Design review of an antibody Fv against an SRPBCC family protein

The site on this SRPBCC family protein from Methanosarcinales mixes acidic side chains with aliphatic and aromatic ones. A binder has to cover the nonpolar surface while giving the neighbouring carboxylates, which are costly to take out of water, suitable partners.

Target sequence: MITSKIKFTVKASVEVVWAYLEDVRNYACTIPGCVSCKPTGYDTHHWLFDFRVGPFVKRMEIRGKTIELDPPHYGKWIGHSDDAIVSGETTIKSLENGNTGVMYTMEIEPESIILKCLTPLIKEKMVKDLKQYARNVKNHLE

Starting design: VH: QVQLVQSGAEVKKPGASVKVSCKAFGYTFTSNPMHWVRQAPGQGLEWVGRIKPKKGKTRYAQKFQGRVTMTRDTSISTAYMELSRLRSDDTAVYYCARMDPDEGFALSSWGQGTMVTVSS VL: DIQMTQSPSSVSASVGDRVTIACQASQYVNSRLNWYQQRPGKAPQLLIYKASNIHSGVPSRFSGSGSGTDFTLTINSLQPEDFATYYCQQFFNTPLTFGGGTKLEIK

Co-folded model of the target and the binder:
Amino acid sequence: MITSKIKFTVKASVEVVWAYLEDVRNYACTIPGCVSCKPTGYDTHHWLFDFRVGPFVKRMEIRGKTIELDPPHYGKWIGHSDDAIVSGETTIKSLENGNTGVMYTMEIEPESIILKCLTPLIKEKMVKDLKQYARNVKNHLE
Amino acid sequence: QVQLVQSGAEVKKPGASVKVSCKAFGYTFTSNPMHWVRQAPGQGLEWVGRIKPKKGKTRYAQKFQGRVTMTRDTSISTAYMELSRLRSDDTAVYYCARMDPDEGFALSSWGQGTMVTVSS
Amino acid sequence: DIQMTQSPSSVSASVGDRVTIACQASQYVNSRLNWYQQRPGKAPQLLIYKASNIHSGVPSRFSGSGSGTDFTLTINSLQPEDFATYYCQQFFNTPLTFGGGTKLEIK
């Protein structure tokens, strides 16, 4: 299990931030490497990711499901692919100045032998990707 | 088969409190949020709040904040809603309802309702 | 809070008729909209979740559509057991809010 977390502030209200982040279609423009994210019904969604870590290069197909939702503050999803189990967890809260604090946690459990051997590189990638995710969300909403 | 069984009807005077119970059967009580929804006679449905039974975390509608307390006893799979400083406009049927993540986080199972009458 | 407006507030119809009930949210709710049926003296029962998904055991004559702010419940070929009150409900933000209801009466 590889875990990475980012905390950042968005200059917008909780309601605006929630409306953007709860819609899985917006991940295609915010999560690095995401080619598409489409709802498939029953709080399920289909993801395509161009994944590059060291020698491992693959377009990964992930079938995801939203497993917990507590609007407008919290959501959690889990996704399955041939190579890994992935999850994302979002917490948002109103700040005193009317801005929004966001915490996003990503977890990856490698399933393939190749990805298990690449754990340190996957961690480095996750840290970089979460920083870019935060910038992308802020750029869109601010 | 999921079943929610609520406590019986209550008649209260203004200023009193009422505590309604909801016993859950047919699923793991701690796995799903329990919601409370009320309906005044001849009126629509109004959300009161919810409790997550595992840790007892609550969320209340603003209009009930400070007057409502939701609790649970996981050993008997029972949720409770207590409403204090009752007013005549609190007269309603109070329902518990189980939220189902697998069905769009909808309220998929409802208790039979508990009539609470507030009269002087 | 998100206000849910249902129309009509009541409708008279005959067995076999097609009935359409509208629900409008005061702001964007994506597809997080549920429909409930309430027979007189009974608790509400889930019909449709997430705008268009039919709950287990609900007859196929019920269908739902819409996204964003405008939603529709349709009942094809009404049956005697369908005369009830229907509520929409959003799960996009708290507090959860319900429409005012649509009472379906036999003509």
């Amino acid at each position: 299990m590889i875990t990475s977390k980012i905390k950042f502030t968005v200059k917008a209200s909780v309601e605006v931030v929630w409306a953007y982040l709860e819609d899985v279609r917006n991940y295609a423009c915010t999560i690095p490497g995401c080619v598409s994210c489409k709802p498939t019904g029953y709080d399920t969604h289909h993801w395509l990711f161009d994944f590059r870590v060291g020698p491992f290069v693959k377009r990964m197909e992930i079938r995801g499901k939203t497993i917990e939702l507590d609007p407008p503050h919290y959501g959690k999803w889990i996704g399955h692919s041939d190579d890994a189990i992935v999850s994302g967890e979002t917490t948002i809260k109103s700040l005193e100045n009317g801005n929004t604090g966001v915490m996003y946690t990503m977890e990856i459990e490698p399933e393939s032998i190749i990805l298990k051997c690449l754990t340190p590189l996957i961690k480095e990638k996750m840290v970089k990707d979460l920083k870019q995710y935060a910038r992308n969300v802020k750029n869109h909403l601010e | 088969q999921v079943q929610l069984v609520q406590s019986g009807a209550e008649v209260k005077k203004p200023g009193a409190s009422v505590k309604v119970s909801c016993k859950a059967f047919g699923y793991t009580f701690t796995s799903n949020p329990m919601h409370w929804v009320r309906q005044a006679p001849g009126q629509g449905l109004e959300w009161v709040g919810r409790i997550k039974p595992k840790k007892g975390k609550t969320r209340y509608a603003q209009k009930f904040q400070g007057r409502v307390t939701m609790t649970r006893d996981t050993s008997i799979s029972t949720a409770y809603m207590e409403l204090s400083r009752l007013r005549s406009d609190d007269t309603a049927v109070y329902y518990c309802a189980r939220m189902d993540p697998d069905e769009g986080f909808a309220l998929s199972s409802w208790g039979q309702g508990t009539m609470v009458t507030v009269s002087s | 809070d998100i206000q849910m407006t249902q129309s009509p507030s009541s409708v008279s119809a005959s067995v076999g008729d097609r009935v359409t009930i509208a629900c409008q949210a005061s702001q964007y709710v994506n597809s997080r909209l549920n429909w409930y049926q309430q027979r007189p003296g009974k608790a509400p029962q889930l019909l449709i979740y997430k705008a268009s998904n039919i709950h287990s055991g609900v007859p196929s004559r019920f269908s739902g559509s819409g996204s964003g702010t405008d939603f529709t419940l349709t009942i094809n070929s009404l049956q005697p057991e369908d005369f009830a009150t229907y509520y929409c409900q959003q799960f996009f933000n708290t507090p959860l809010t319900f429409g005012g209801g649509t009472k379906l009466e036999i003509k």

All structures and binding outcomes here come from computation, not from experiment. Residues are numbered sequentially along each chain, not by an antibody scheme, and binder residues are marked heavy or light. Each round alters the running best, initially the starting design, and is compared with it.

Round 1. Light T94I replaces a CDR-L3 threonine that hydrogen bonds to the backbone of target P71. With this substitution, the binder is predicted to hold the target more loosely, so the starting design stays. The variant has no dependable modelled pose. Isoleucine both removes the hydroxyl and adds bulk, which may be hard to fit beside the target's prolines.

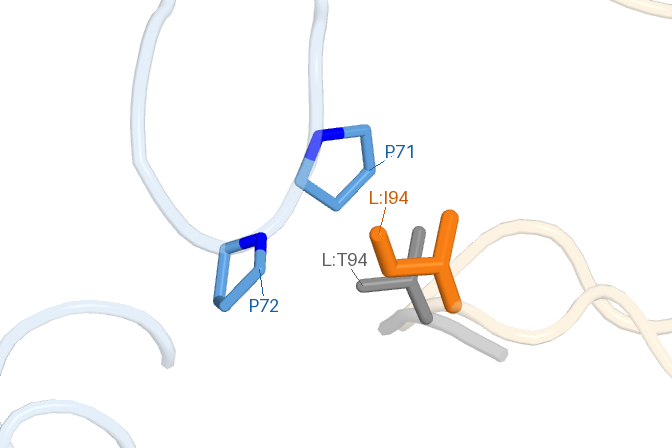
Light T94I is shown with target P71 and P72, with the old side chain gray, the new one orange and target residues blue, as in all close-ups. Dashes in these pictures mark polar contacts in a single prediction; the discussion ignores those that don't recur across predictions.

Round 2. Heavy F105K changes the CDR-H3 phenylalanine that rests against target D43, T66, I67, E68 and L69. What it produces is far weaker predicted binding, and it is dropped. The new contacts are uncertain. Lysine might seem suited to the nearby acids, but a flexible charged chain probably cannot replace a broad ring lying across a strand.

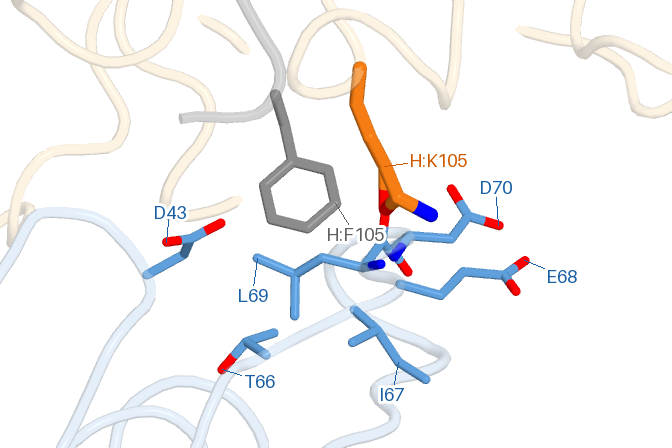
Heavy F105K is shown with target D43 and T66 through D70.

Round 3. Heavy F105P puts proline in place of the same ring, which spans target D43 and T66 through L69. The variant should bind far less tightly than the running best, and is set aside. It cannot be placed reliably on the target. Proline offers less surface and restricts the backbone, and either could be responsible.

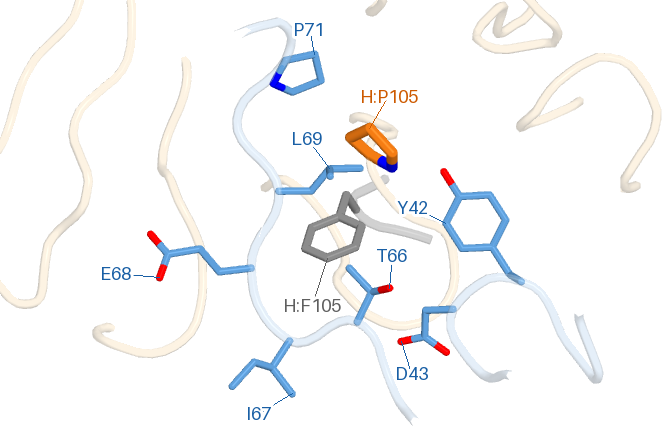
Heavy F105P is shown with target Y42, D43, T66 through L69 and P71.

Round 4. Light F92I alters a CDR-L3 residue that lies against target W18, A19 and E22 and hydrogen bonds through its own backbone to that tryptophan. The substitution greatly weakens modelled binding, so phenylalanine stays. No trustworthy pose emerges, but a branched side chain plausibly covers this helical surface less well than a flat ring.

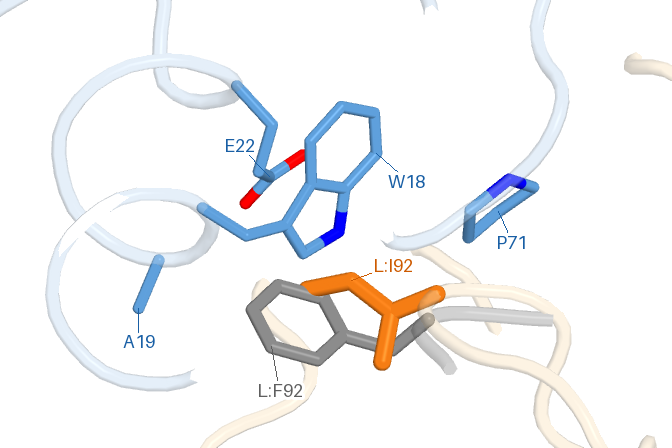
Light F92I is overlaid on the earlier design's pose, with target W18, A19, E22 and P71.

Round 5. Light N30R replaces the CDR-L1 asparagine that hydrogen bonds to target E22. Grafting it onto the running best sharply loosens the predicted grip, and it is not kept. Where the arginine would sit is unresolved. Its charge complements glutamate, but it may be too long for a gap that asparagine already bridges.

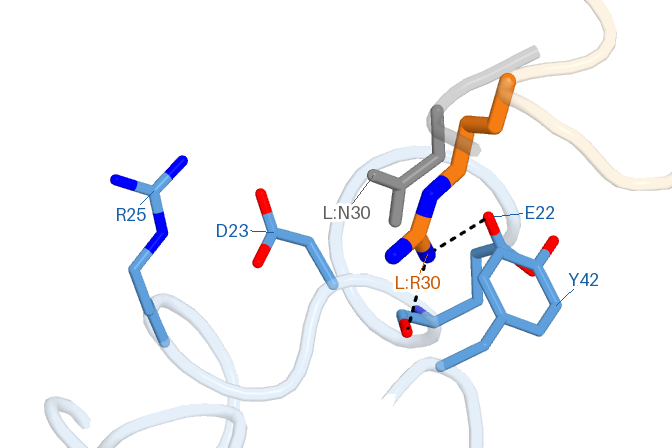
Light N30R is shown with target E22, D23, R25 and Y42.

Round 6. Light R32K changes a CDR-L1 arginine that forms salt bridges with target E22 and D43 and leans on target L69. Once lysine is in place, the binder is expected to bind much more loosely, so arginine remains. The model settles on no clear arrangement. Since the charge is preserved, the likely need is for arginine's reach and its broad guanidinium group, which can engage both acids.

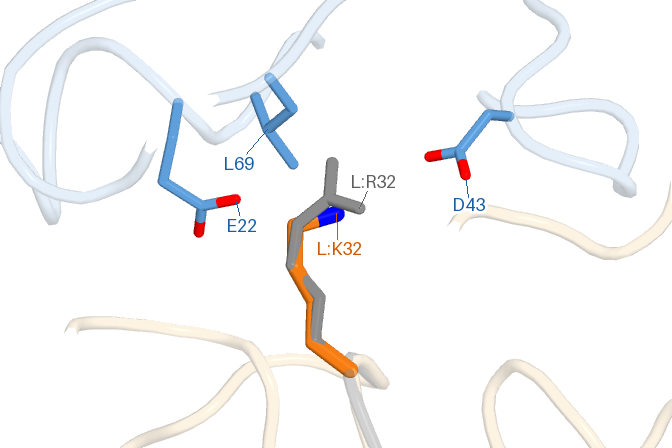
Light R32K is overlaid on the earlier design's pose, with target E22, D43 and L69.

Round 7. Light N93G and light T94S come together in CDR-L3, where the asparagine touches target P72 and the threonine hydrogen bonds to the backbone of target P71. With this pair, the binder is predicted to bind more tightly, and it becomes the running best. Both new residues only graze those prolines, so new contacts do not explain the gain. Smaller side chains may let the loop settle more comfortably, though neither substitution can be credited alone.

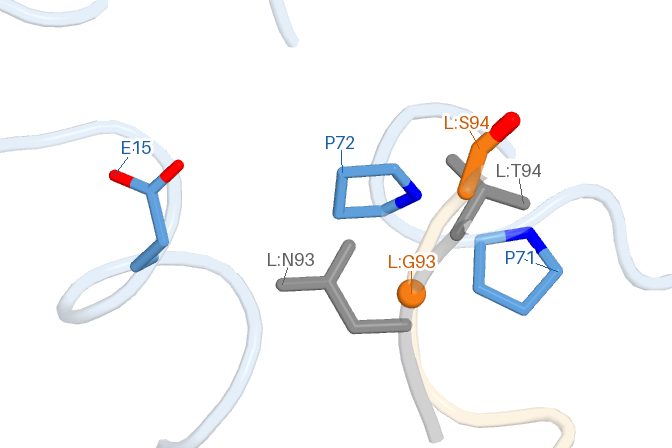
Light N93G and light T94S are shown with target E15, P71 and P72.

Round 8. Light Y49F removes the hydroxyl from a framework tyrosine that sits against target Y42. The result is tighter computed binding, and the substitution is carried forward. Phenylalanine meets the same target residue, so the contacts give no clear reason. The hydroxyl may crowd the interface or be buried without a good partner.

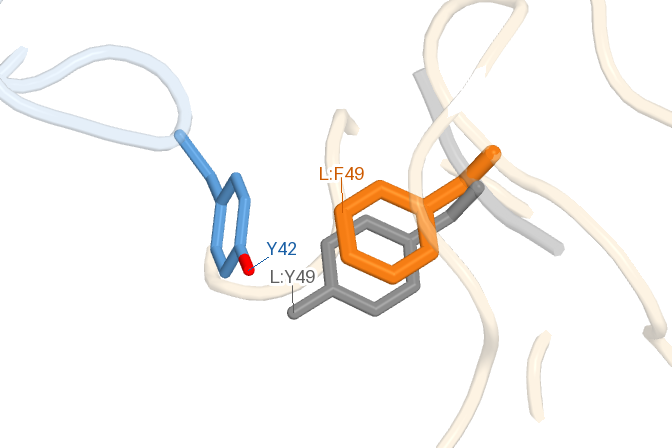
Light Y49F is shown with target Y42.

Round 9. Light R32I and light F92Y alter the arginine that engages target E22, D43 and L69 and the ring that covers target W18, A19 and E22. This variant should bind far less tightly than the running best, and neither substitution is kept. Its pose is too uncertain to read. Isoleucine cannot form the salt bridges, a plausible cause given round 6, but the tyrosine's effect is not isolated.

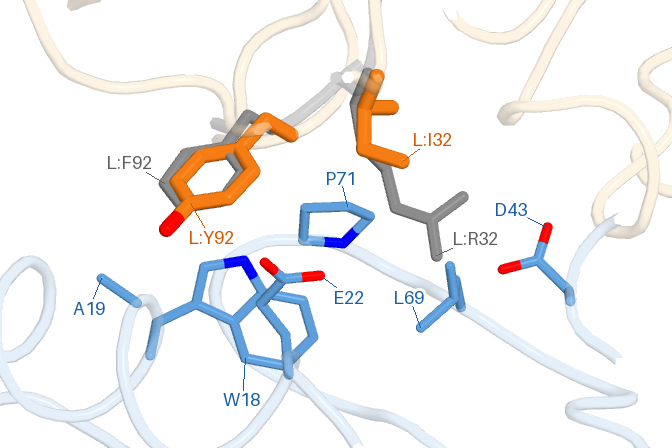
Light R32I and light F92Y are overlaid on the earlier design's pose, with target W18, A19, E22, D43, L69 and P71.

Round 10. Light F49V exchanges the framework ring beside target Y42 for a small branched side chain. The substitution strengthens predicted binding and joins the running best. Valine still touches target Y42. Neighbouring light K50 now lies against that tyrosine and hydrogen bonds to its backbone, giving up its packing against target D43 while keeping the salt bridge. Less bulk at light 49 seems to give the lysine room to shift.

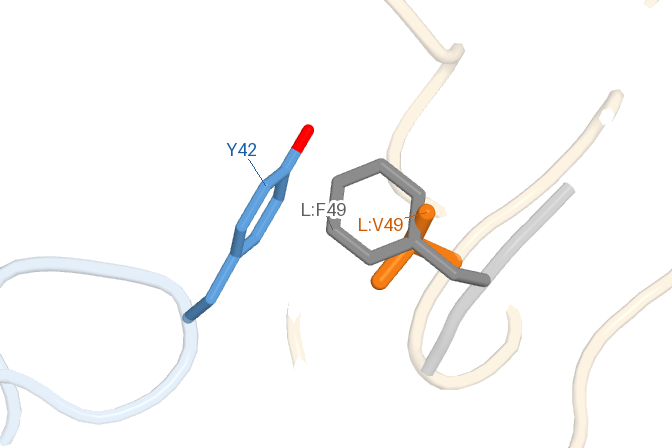
Light F49V is shown with target Y42.

Round 11. Heavy P101D and heavy G104Q change CDR-H3 residues in only marginal contact, the proline with target D43, T66 and I67 and the glycine with target Y42 and D43. Adding them to the running best greatly loosens its modelled grip, and both are dropped. No reliable complex is obtained. Aspartate may be repelled by the acidic surface, or losing proline or glycine may reshape the loop that presents heavy F105. The round cannot separate these effects.

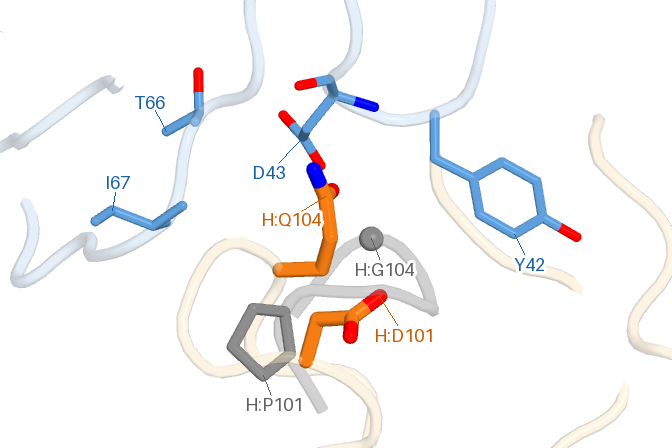
Heavy P101D and heavy G104Q are overlaid on the earlier design's pose, with target Y42, D43, T66 and I67.

Round 12. Light N30Y and light F91T replace the asparagine bonded to target E22 and a CDR-L3 ring resting on target L69 and P71. Once both are made, the binder is expected to bind far more loosely, and the running best stands. The new contacts cannot be assigned with confidence. Crowding by tyrosine, lost nonpolar cover with threonine, or both could account for the drop.

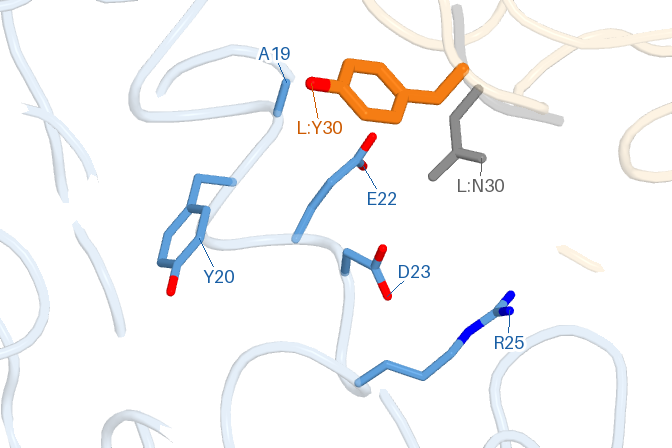
Light N30Y is shown with target A19, Y20, E22, D23 and R25.

Round 13. Heavy F105L puts an aliphatic side chain where the ring meets target D43 and T66 through L69. With leucine here, the binder is predicted to hold the target much more loosely, so the ring stays. The pose is unresolved, but the result suggests that hydrophobicity alone is insufficient and that the ring's size or flatness matters.

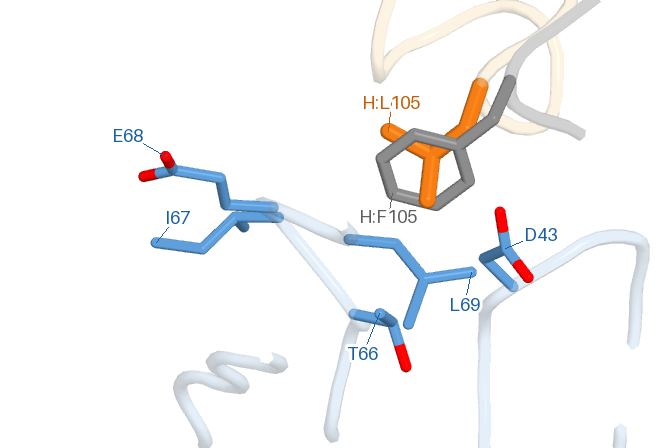
Heavy F105L is shown with target D43 and T66 through L69.

Round 14. Heavy F105G removes the side chain that covers target D43 and T66 through L69. What this produces is far weaker computed binding, and it is discarded. No firm placement is found. Glycine presumably leaves the strand uncovered and may also make the loop more mobile.

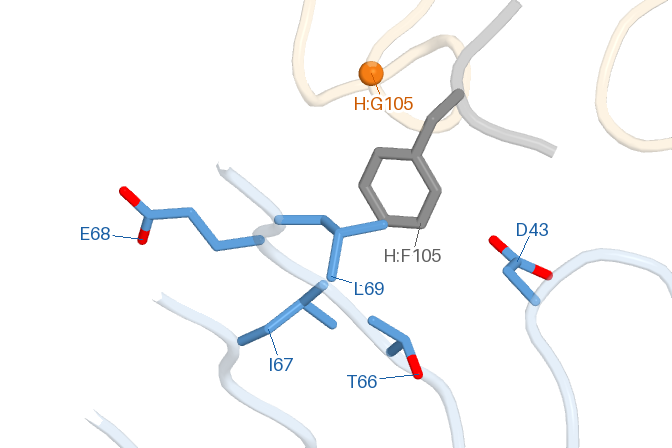
Heavy F105G is shown with target D43 and T66 through L69.

Round 15. Heavy D102M and light N30H replace the CDR-H3 aspartate paired with target K65 and the asparagine bonded to target E22. The variant should bind far less tightly than the running best, and is not carried forward. Histidine keeps a hydrogen bond to target E22, while methionine lies against target K65 without balancing its charge. The lost salt bridge is the visible suspect, although a cost from histidine cannot be excluded.

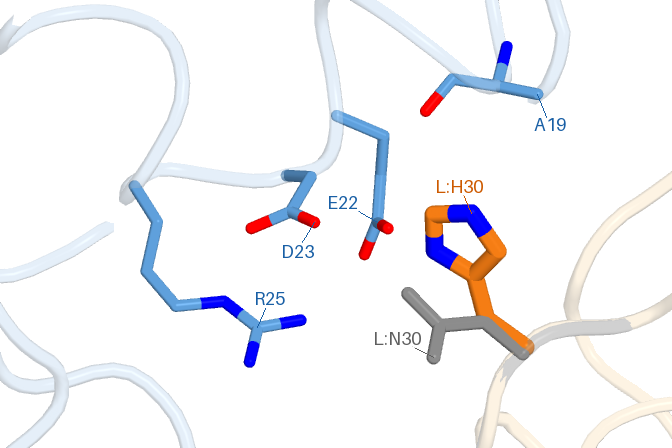
Light N30H is shown with target A19, E22, D23 and R25.

Round 16. Heavy F105E introduces an acid where phenylalanine contacts target D43 and T66 through L69. The substitution severely weakens predicted binding and is dropped. The model offers no credible pose. Beyond losing the ring, the binder probably suffers repulsion from target D43 and E68.

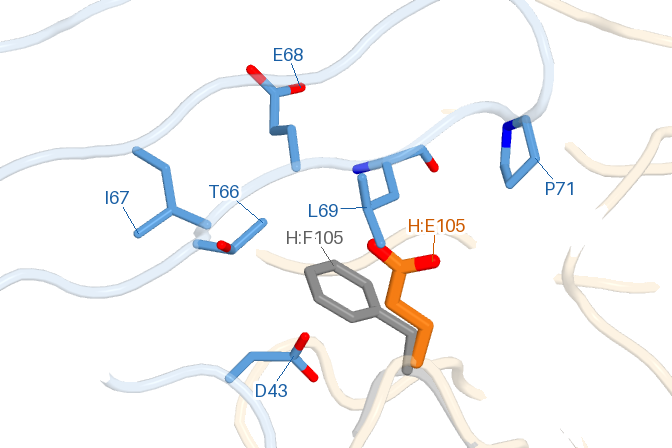
Heavy F105E is overlaid on the earlier design's pose, with target D43, T66 through L69 and P71.

Round 17. Heavy R50Y replaces a CDR-H2 arginine that forms a salt bridge with target D70. Grafting it onto the running best leaves the predicted grip about the same, so arginine is retained. Tyrosine touches and hydrogen bonds to target D70, and heavy K57 gains a salt bridge to that acid. Together these appear to make up for the arginine.

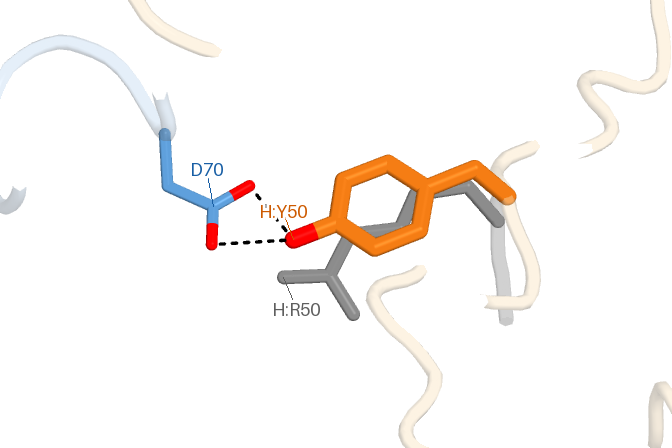
Heavy R50Y is shown with target D70.

The overall best is the design from round 10, which carries light Y49V, light N93G and light T94S relative to the start. It is predicted to bind far more tightly than the starting design, and its interface is modelled with confidence.

Final design: VH: QVQLVQSGAEVKKPGASVKVSCKAFGYTFTSNPMHWVRQAPGQGLEWVGRIKPKKGKTRYAQKFQGRVTMTRDTSISTAYMELSRLRSDDTAVYYCARMDPDEGFALSSWGQGTMVTVSS VL: DIQMTQSPSSVSASVGDRVTIACQASQYVNSRLNWYQQRPGKAPQLLIVKASNIHSGVPSRFSGSGSGTDFTLTINSLQPEDFATYYCQQFFGSPLTFGGGTKLEIK

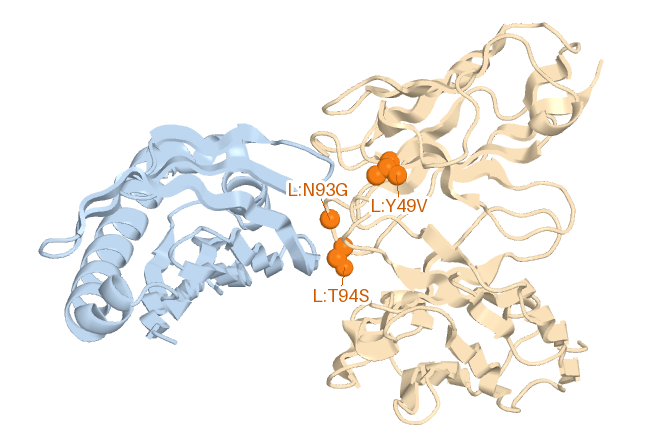
The final complex is shown with the target pale blue, the binder pale orange and the side chains that differ from the start as orange spheres.

The predictions favor aromatic cover bordered by well-placed polar partners. Heavy F105 lies along target T66 through L69, and lysine, proline, leucine, glycine and glutamate all fall far short of it. Light F92 covers target W18, A19 and E22, where isoleucine is a poor replacement. Light F91 rests on target L69 and P71, though it is never varied alone.

Among polar contacts, the models favor arginine at light 32, between target E22 and D43, and a compact hydrogen-bonding asparagine at light 30. Heavy D102 is probably worth keeping opposite target K65. Heavy K52 pairs with target E68 and D70, while heavy 50 serves target D70 about equally well as arginine or tyrosine.

Smaller residues are favored at light 49, where valine sits with light K50 against target Y42, and at light 93 and 94, as a glycine and serine pair. The predictions argue against adding bulk at light 30 or 94, combining heavy P101D with heavy G104Q, and giving up a well-fitted side chain for a positive charge simply because the site is acidic.